User: The target is the anti-sigma factor antagonist from Actinomadura.

Target sequence: MTSADRPAPPTGLSRERRPGATVVALRGELDMATAPALREALRIALRDPGALVVIDLADVTFCDASGLALLVGTRRRTEREGAAVVLAAPRPHLARLLEISGLDRYFSVHRTVEAAGLAGPGGGSAAA

Starting antibody Fv, numbered sequentially along each chain: VH: QVQLQQSAAELARPGASVKMSCKASGYTFTYHKMHWVKQRPGQGLEWIGYIYSLKDEIEYNQNFKDKTTLTADKSSSTAYMQLNSLTSEDSAVYYCARRGERRNSFYWGQGTLVTVSA VL: DIVLTQSPASLAVSLGQRATISCRASESVSEDGDSYLNWFQQTPGQPPKLLIYGASNLNSGVPARFSGSGSGTDFSLNIHPMEEDDTAMYFCQQHYDSALTFGGGTKLEIK

The two are predicted to dock like this:
């Protein structure tokens, strides 16, 4: 099945703050053309992210090596801020790409955002 | 409140092994790397390595790779460090430490003193 | 591996004067305008205390006489005016990569 018969969602992201966590939903294509703008949007969206960042991949329709590098760079930057990063809901083609590249060992990958956001007992919010 | 409570001081003979603990509370243990740091009396701080329970990831400073073993028990939120083949050079205070969720926070345990004497 | 080199190893400063401690990284610890370089103070028998984060940001509760500057590979900690309570060891520490490496430390004393 090709993607030629289905319109791609517009490339972008949205952010949702939750107690002790930030969910960022990526959409569209993660490639050389989109990665620079997405990297900057992620940098801004993930300032002061709480204890956990969930990157929701449910609406990502394409990802190549530049897209994988974007995800890796996002983990590195977010960990410098003191937060954990997990991936949620990759479509089958992206899930396979993560497996082939070995990044399924580098990332904690969850089937749904809710499973990712609830991975740790005792809640994610820190008393400040 | 984040707290890192370390086990009591250890007195050991050369050639032995000791295992110390760092019990974490006040946060989700698996979300954060637990670092270990050595400080000999009057000396600087040496990074030993970390354990990251979310992905079962361990990284060692190369100088400590053959000296130390890092483990953790997720159910008790406790990190462990074992020192092997002790010599007098291993006599030091050992800290567990964790970066906070913000750049302006960093948490240290109180330290575990290890004394290696014949 | 990133190596941090502090200088001087020891410094004696008269009350009220300026103390300056430098830290040089073997490779950049800065990216996108952010520096991943901290300064810690340590008194004997206690764990280190975070003074400065992000090279130049004063941590909560730290007196304004402490300041930090620098980017890339070259950083400085300044204390002005020097007070008796500032007698301690001072360490720079980077967290740009996965390691938490420290400078060798500077012993600061009142002259």
């Amino acid at each position: 099945m090709t993607s030629a018969d289905r319109p791609a969602p517009p490339t972008g992201l949205s952010r949702e703050r939750r107690p002790g966590a930030t969910v960022v939903a990526l959409r569209g294509e993660l490639d050389m053309a989109t990665a620079p703008a997405l990297r900057e949007a992620l940098r801004i969206a993930l300032r002061d992210p709480g204890a956990l960042v969930v990157i929701d991949l449910a609406d990502v329709t394409f990802c190549d090596a530049s897209g994988l590098a974007l995800l890796v760079g996002t983990r590195r930057r977010t960990e410098r801020e003191g937060a954990a990063v997990v991936l949620a809901a990759p479509r089958p083609h992206l899930a396979r790409l993560l497996e082939i590249s070995g990044l399924d060992r580098y990332f904690s990958v969850h089937r749904t955002v809710e499973a990712a956001g609830l991975a740790g007992p005792g809640g994610g919010s820190a008393a400040a | 409140q984040v707290q890192l409570q370390q086990s009591a001081a250890e007195l050991a003979r050369p050639g032995a092994s000791v295992k110390m603990s760092c019990k974490a509370s006040g946060y989700t243990f698996t979300y954060h790397k637990m670092h270990w740091v050595k400080q000999r009396p009057g000396q600087g701080l040496e990074w030993i390595g970390y354990i990251y329970s979310l992905k079962d990831e361990i990284e060692y400073n190369q100088n400590f790779k053959d000296k130390t073993t890092l483990t953790a028990d997720k159910s008790s939120s406790t990190a462990y460090m074992q020192l092997n083949s002790l010599t007098s050079e291993d006599s030091a205070v050992y800290y567990c430490a964790r970066r906070g969720e913000r750049r302006n926070s960093f948490y240290w345990g109180q330290g575990t003193l290890v004394t290696v004497s014949a | 591996d990133i190596v941090l080199t502090q200088s001087p190893a020891s410094l004696a400063v008269s009350l009220g004067q300026r103390a300056t401690i430098s830290c040089r990284a073997s490779e950049s610890v800065s990216e996108d305008g952010d520096s991943y370089l901290n300064w810690f103070q340590q008194t004997p028998g206690q764990p280190p205390k975070l003074l400065i984060y992000g090279a130049s940001n004063l941590n909560s509760g730290v007196p304004a006489r402490f300041s930090g500057s620098g980017s890339g590979t070259d950083f400085s900690l300044n204390i002005h005016p020097m007070e008796e309570d500032d007698t301690a060891m001072y360490f720079c520490q980077q967290h740009y990569d996965s390691a938490l490496t420290f400078g060798g430390g500077t012993k600061l004393e009142i002259k």

Every structure and binding outcome here comes from calculation, not experiment.

What does the first step, heavy-chain Arg99Trp/Arg102Leu/Arg103His with light-chain Tyr36Arg, do?

Reply: It is predicted to be severely damaging. The three CDR-H3 arginines originally supply a hydrogen bond to the target's Arg80 backbone and salt bridges to its Asp48 and Glu81, while light-chain Tyr36 rests against target Arg80. The variant cannot be placed reliably, so its contacts are unknown and no single substitution can be blamed. The starting design remains the incumbent.

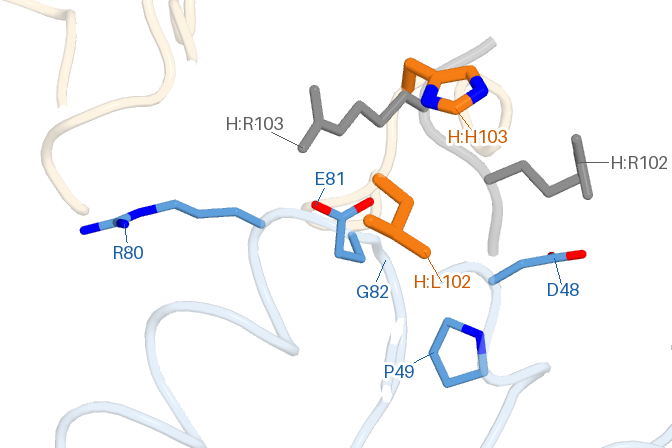
Heavy-chain Arg103His/Arg102Leu is overlaid on the earlier pose, with old side chains gray, new ones orange, and target residues including Asp48, Arg80 and Glu81 blue. The close-ups each come from a single predicted structure, whose polar contacts are dashed; a bond that most other predictions lack is treated as absent in the text.

User: What about light-chain Tyr96Gly, in CDR-L3?

Reply: Predicted affinity decreases. Glycine keeps the backbone hydrogen bond to target Arg80 but has no ring to lay against that residue, which suggests the side-chain contact matters.

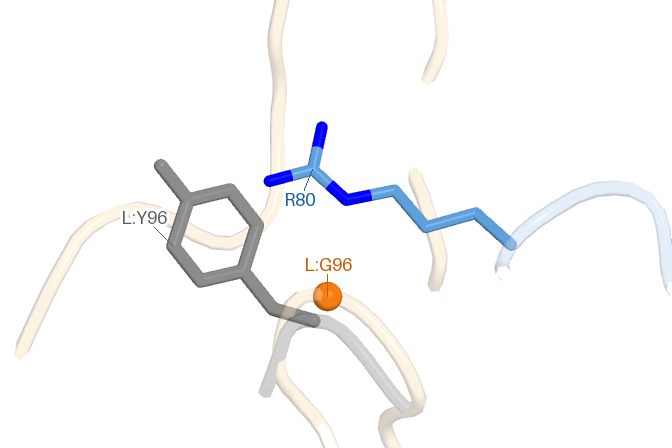
Light-chain Tyr96Gly is shown beside target Arg80.

User: And light-chain Tyr96Phe?

Reply: It is predicted to be tolerated, with no clear gain, so the incumbent stays. Both interactions with target Arg80 persist, and heavy-chain Tyr31 picks up target Ala119. The ring appears useful and its hydroxyl dispensable.

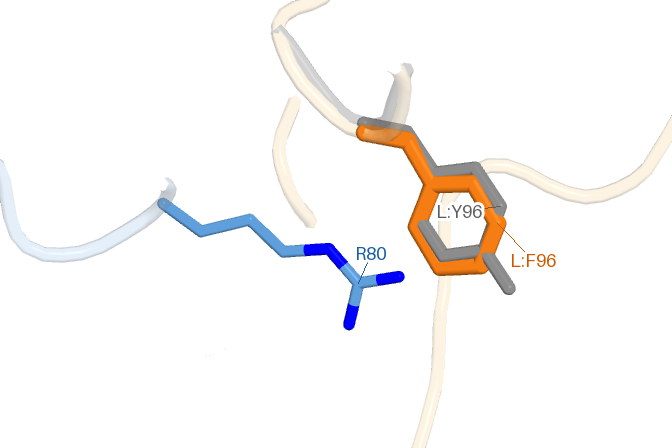
Light-chain Tyr96Phe is shown beside target Arg80.

User: How does light-chain Asp32Gln, in CDR-L1, fare?

Reply: The calculation disfavors it. Glutamine still lies against target Arg43, but the aspartate's salt bridges to target Arg39 and Arg77 disappear. This arginine-rich patch probably prefers a negative charge to a neutral amide.

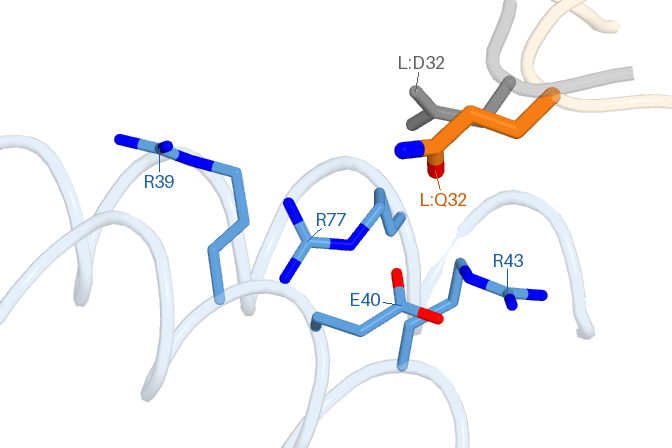
Light-chain Asp32Gln appears with target Arg39, Glu40, Arg43 and Arg77.

User: What happens with heavy-chain His32Tyr, in CDR-H1?

Reply: The predicted effect is negative. Histidine's hydrogen bond to the target Gly82 backbone gives way to a tyrosine contact with target Ala51. Heavy-chain Tyr31 and Glu101 also lose target Ala84 and Ala51, respectively, so the larger ring may displace its neighbors.

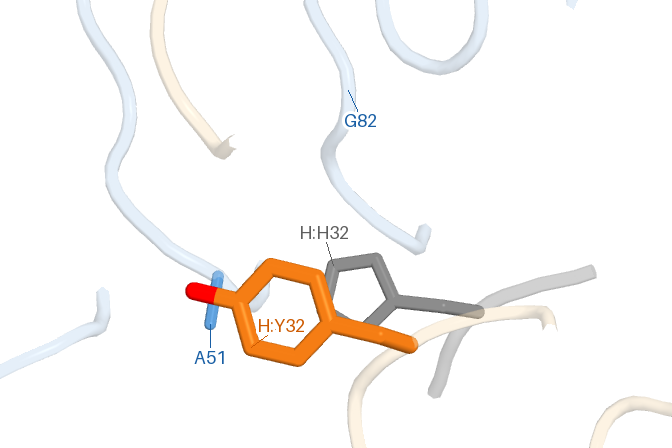
Heavy-chain His32Tyr appears with target Ala51 and Gly82.

User: And heavy-chain Lys55Trp, in CDR-H2?

Reply: It is computed to be unfavorable. Lysine runs along the target from Arg105 to Ser108, hydrogen-bonding to the backbone at Asp104, Arg105 and Phe107. Tryptophan retains only the Ser108 contact, and heavy-chain Tyr31 loses target Ala84. Bulk seems a poor replacement for those bonds.

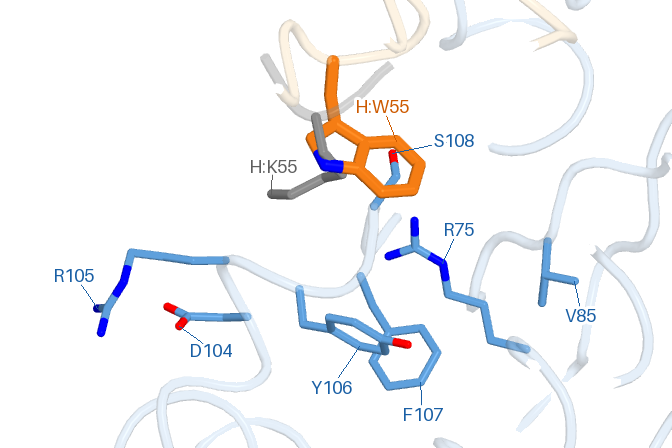
Heavy-chain Lys55Trp is drawn with target Asp104 through Ser108.

User: What about heavy-chain Lys55His?

Reply: Predicted affinity increases, making this the incumbent. Histidine gives up lysine's hydrogen bonds but forms one to the target Ser108 backbone, and sits against target Arg75, Phe107 and Ser108. Heavy-chain Leu54 also reaches target Val86, although light-chain Asp34 nears the similarly charged target Glu81. A compact ring that can hydrogen-bond seems to suit this site.

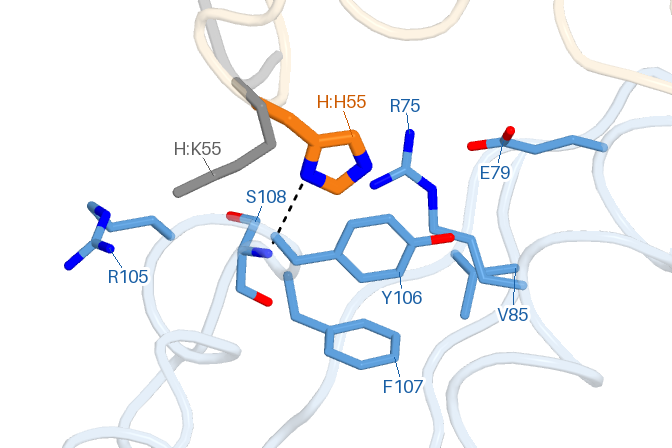
Heavy-chain Lys55His is drawn with target Arg75, Phe107 and Ser108.

User: On that background, what does heavy-chain Leu54Gly do?

Reply: It is predicted to be damaging. Leucine's contacts with target Val86 and Ser108 are exchanged for a backbone hydrogen bond to target Gly122, while heavy-chain Tyr31 gains target Gly120. These apparently cannot make up for the missing hydrophobic side chain.

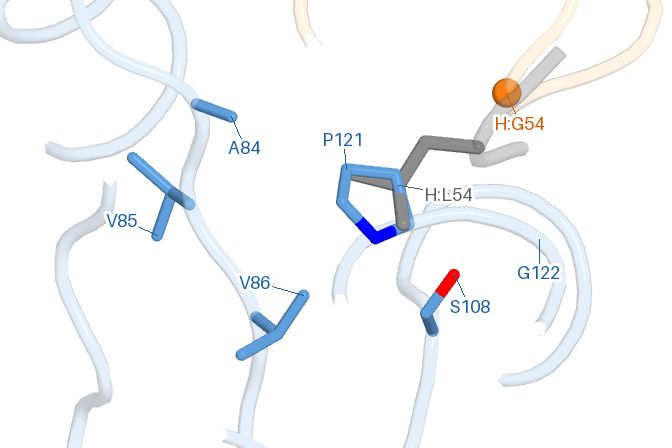
Heavy-chain Leu54Gly is shown with target Val86, Ser108 and Gly122.

User: How about heavy-chain His55Phe?

Reply: The calculation strongly disfavors it. Phenylalanine keeps histidine's target neighbors and adds Tyr106, but the hydrogen bond to target Ser108 goes, as does the contact between heavy-chain Leu54 and target Val86. As with tryptophan, lost bonding to the target backbone is a plausible cause.

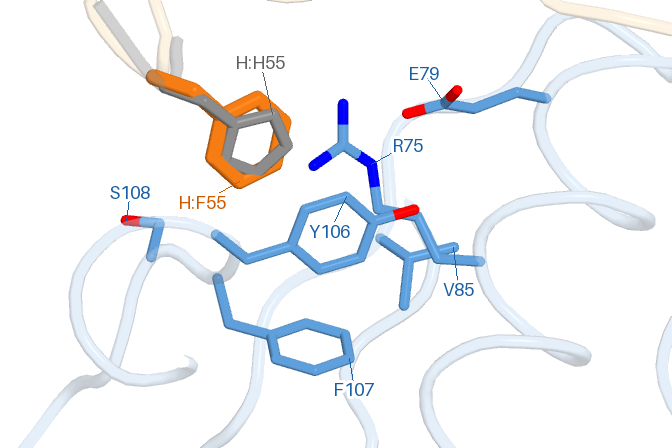
Heavy-chain His55Phe is shown with target Arg75, Tyr106, Phe107 and Ser108.

User: What does heavy-chain Gly100Tyr do in CDR-H3?

Reply: Predicted affinity decreases. Glycine only grazes target Glu81 and Gly82, and tyrosine just brushes Gly82. Meanwhile, heavy-chain Arg103 loses its salt bridge to target Glu81, perhaps because the loop depends on glycine's flexibility.

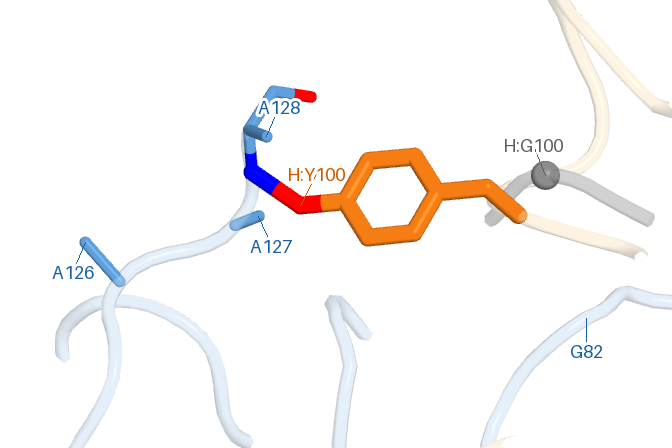
Heavy-chain Gly100Tyr appears with target Gly82 and Ala126 through Ala128.

User: And heavy-chain Glu57Tyr, in CDR-H2?

Reply: The predicted effect is negative. The salt bridge to target Arg75 vanishes, and tyrosine finds no lasting partner. Heavy-chain His55 also loses Arg75, while heavy-chain Tyr52 replaces Tyr31 against target Ala84. The charge pair may help position this loop.

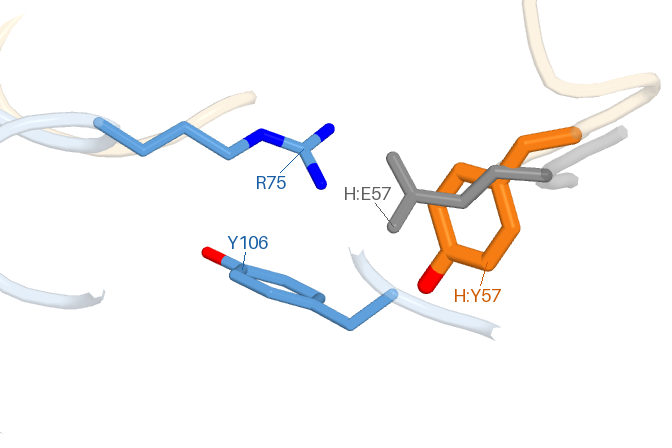
Heavy-chain Glu57Tyr appears with target Arg75 and Tyr106.

User: How does heavy-chain Arg99Lys, in CDR-H3, compare?

Reply: It is computed to be favorable, and joins heavy-chain His55 in the incumbent. Arginine hydrogen-bonds to the target Arg80 backbone, whereas lysine only skims target Arg80, Glu81 and Gly82. The contacts do not explain the gain.

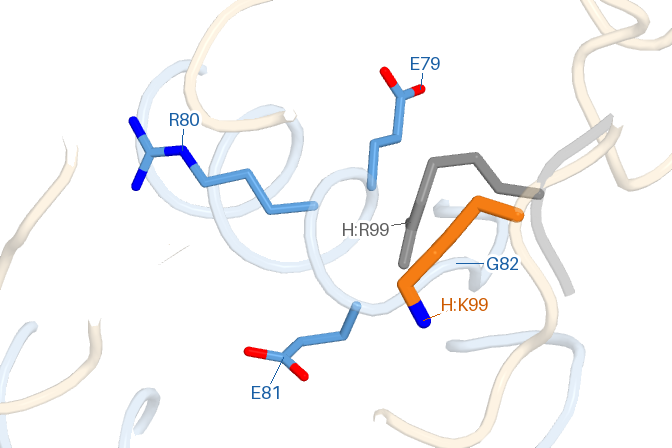
Heavy-chain Arg99Lys is drawn with target Glu79 through Gly82.

User: What about a step combining heavy-chain His55Trp with light-chain Tyr36Glu/His95Lys/Tyr96Trp?

Reply: Predicted affinity decreases sharply. In the incumbent, heavy-chain His55 meets target Arg75, Phe107 and Ser108, and all three light-chain residues engage target Arg80, His95 through a hydrogen bond to its backbone. No trustworthy model of the new complex emerges. Tryptophan at heavy-chain 55 is already disfavored against lysine, but this step cannot isolate its share.

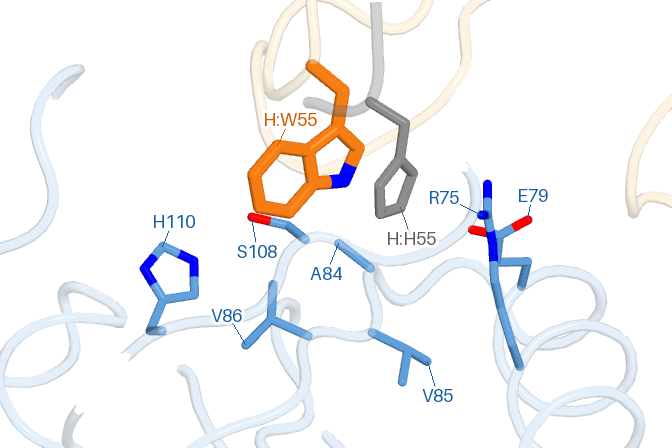
Heavy-chain His55Trp is drawn with target Arg75, Glu79, Val86 and Ser108.

User: And light-chain Tyr36Glu alone, in CDR-L1?

Reply: The predicted effect is roughly neutral, so the incumbent keeps tyrosine. Glutamate still lies against target Arg80, but a hydrogen bond to target Glu81 becomes a close approach of like charges. Heavy-chain contacts also shift: Lys99 settles against target Glu81 in place of Arg103, which moves away from target Arg47. Gains and losses may cancel, and this substitution alone does not account for the previous step's drop.

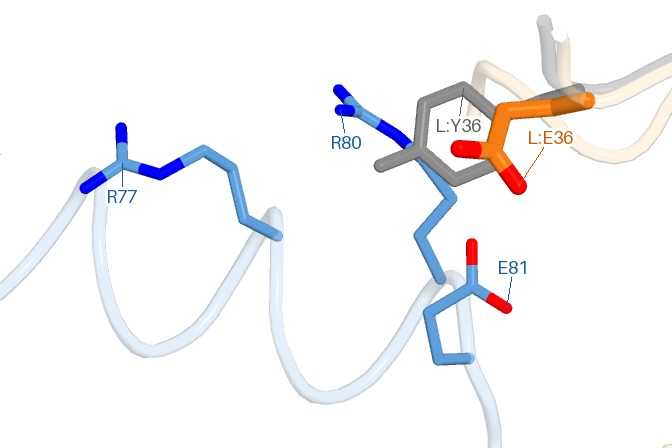
Light-chain Tyr36Glu is shown with target Arg77, Arg80 and Glu81.

User: What does heavy-chain Leu54Ile/Lys99Leu/Arg102Gly with light-chain Tyr96Phe do?

Reply: It is predicted to be advantageous and becomes the incumbent. Heavy-chain Ile54 keeps leucine's contact with target Val86 and its backbone hydrogen bond to target Ser108, and adds target Ala84. Heavy-chain Leu99 nestles against target Arg80 and Gly82, which lysine only skims. Heavy-chain Gly102 forms a backbone-to-backbone hydrogen bond with target Glu81, which the arginine hardly reaches. Light-chain Phe96 preserves both interactions with target Arg80.

Elsewhere, heavy-chain Tyr52 takes over target Ala84 from heavy-chain Tyr31 and loses a hydrogen bond to target Glu79, while heavy-chain Arg103 moves away from target Arg47. A closer fit and less positive charge near a basic surface may both help, but no single substitution can be credited.

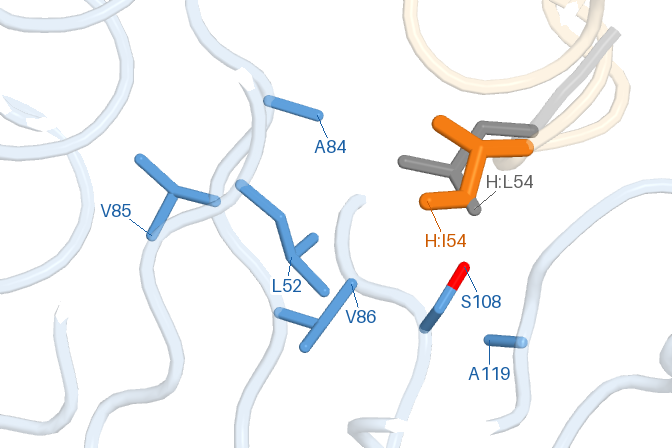
Heavy-chain Leu54Ile is shown with target Ala84, Val86 and Ser108.

User: Which design is best overall?

Reply: The one carrying heavy-chain Leu54Ile/Lys55His/Arg99Leu/Arg102Gly and light-chain Tyr96Phe. The calculation strongly favors it over the start and models its interface with confidence.

Its sequence: VH: QVQLQQSAAELARPGASVKMSCKASGYTFTYHKMHWVKQRPGQGLEWIGYIYSIHDEIEYNQNFKDKTTLTADKSSSTAYMQLNSLTSEDSAVYYCARLGEGRNSFYWGQGTLVTVSA VL: DIVLTQSPASLAVSLGQRATISCRASESVSEDGDSYLNWFQQTPGQPPKLLIYGASNLNSGVPARFSGSGSGTDFSLNIHPMEEDDTAMYFCQQHFDSALTFGGGTKLEIK

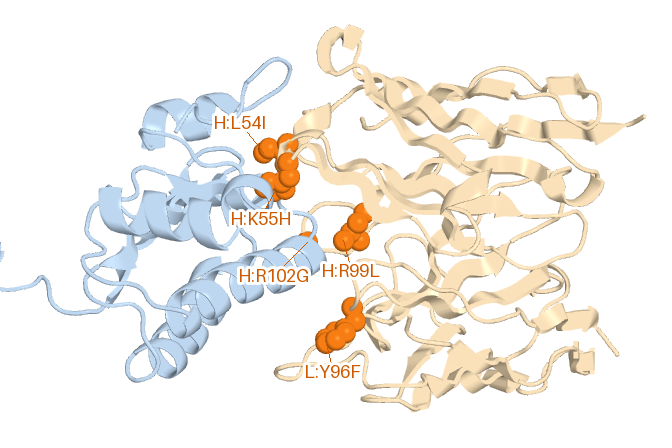
The whole final complex shows the target in pale blue, the binder in pale orange, and side chains that differ from the start as orange spheres.

User: What does this target want from a binder?

Reply: The predictions favor acidic side chains facing the target's helical arginines: light-chain Asp32 at Arg39 and heavy-chain Glu57 at Arg75. Light-chain Glu31 and heavy-chain Lys33 and Arg103 add modelled salt bridges, though none is tested alone. Beside target Arg80, the preference is for a ring at light-chain 96, either tyrosine or phenylalanine.

In the heavy chain, they favor an aliphatic side chain at 54 against target Val86, and histidines at 55 and 32 that hydrogen-bond to the target backbone at Ser108 and Gly82. In CDR-H3, glycine is preferred to tyrosine at 100 and lysine to arginine at 99, while Leu99 and Gly102 are supported only as part of a combination.

The predictions argue against removing the acids at light-chain 32 or heavy-chain 57, trimming heavy-chain 54 or light-chain 96 to glycine, and replacing either interface histidine of the heavy chain with a larger aromatic ring.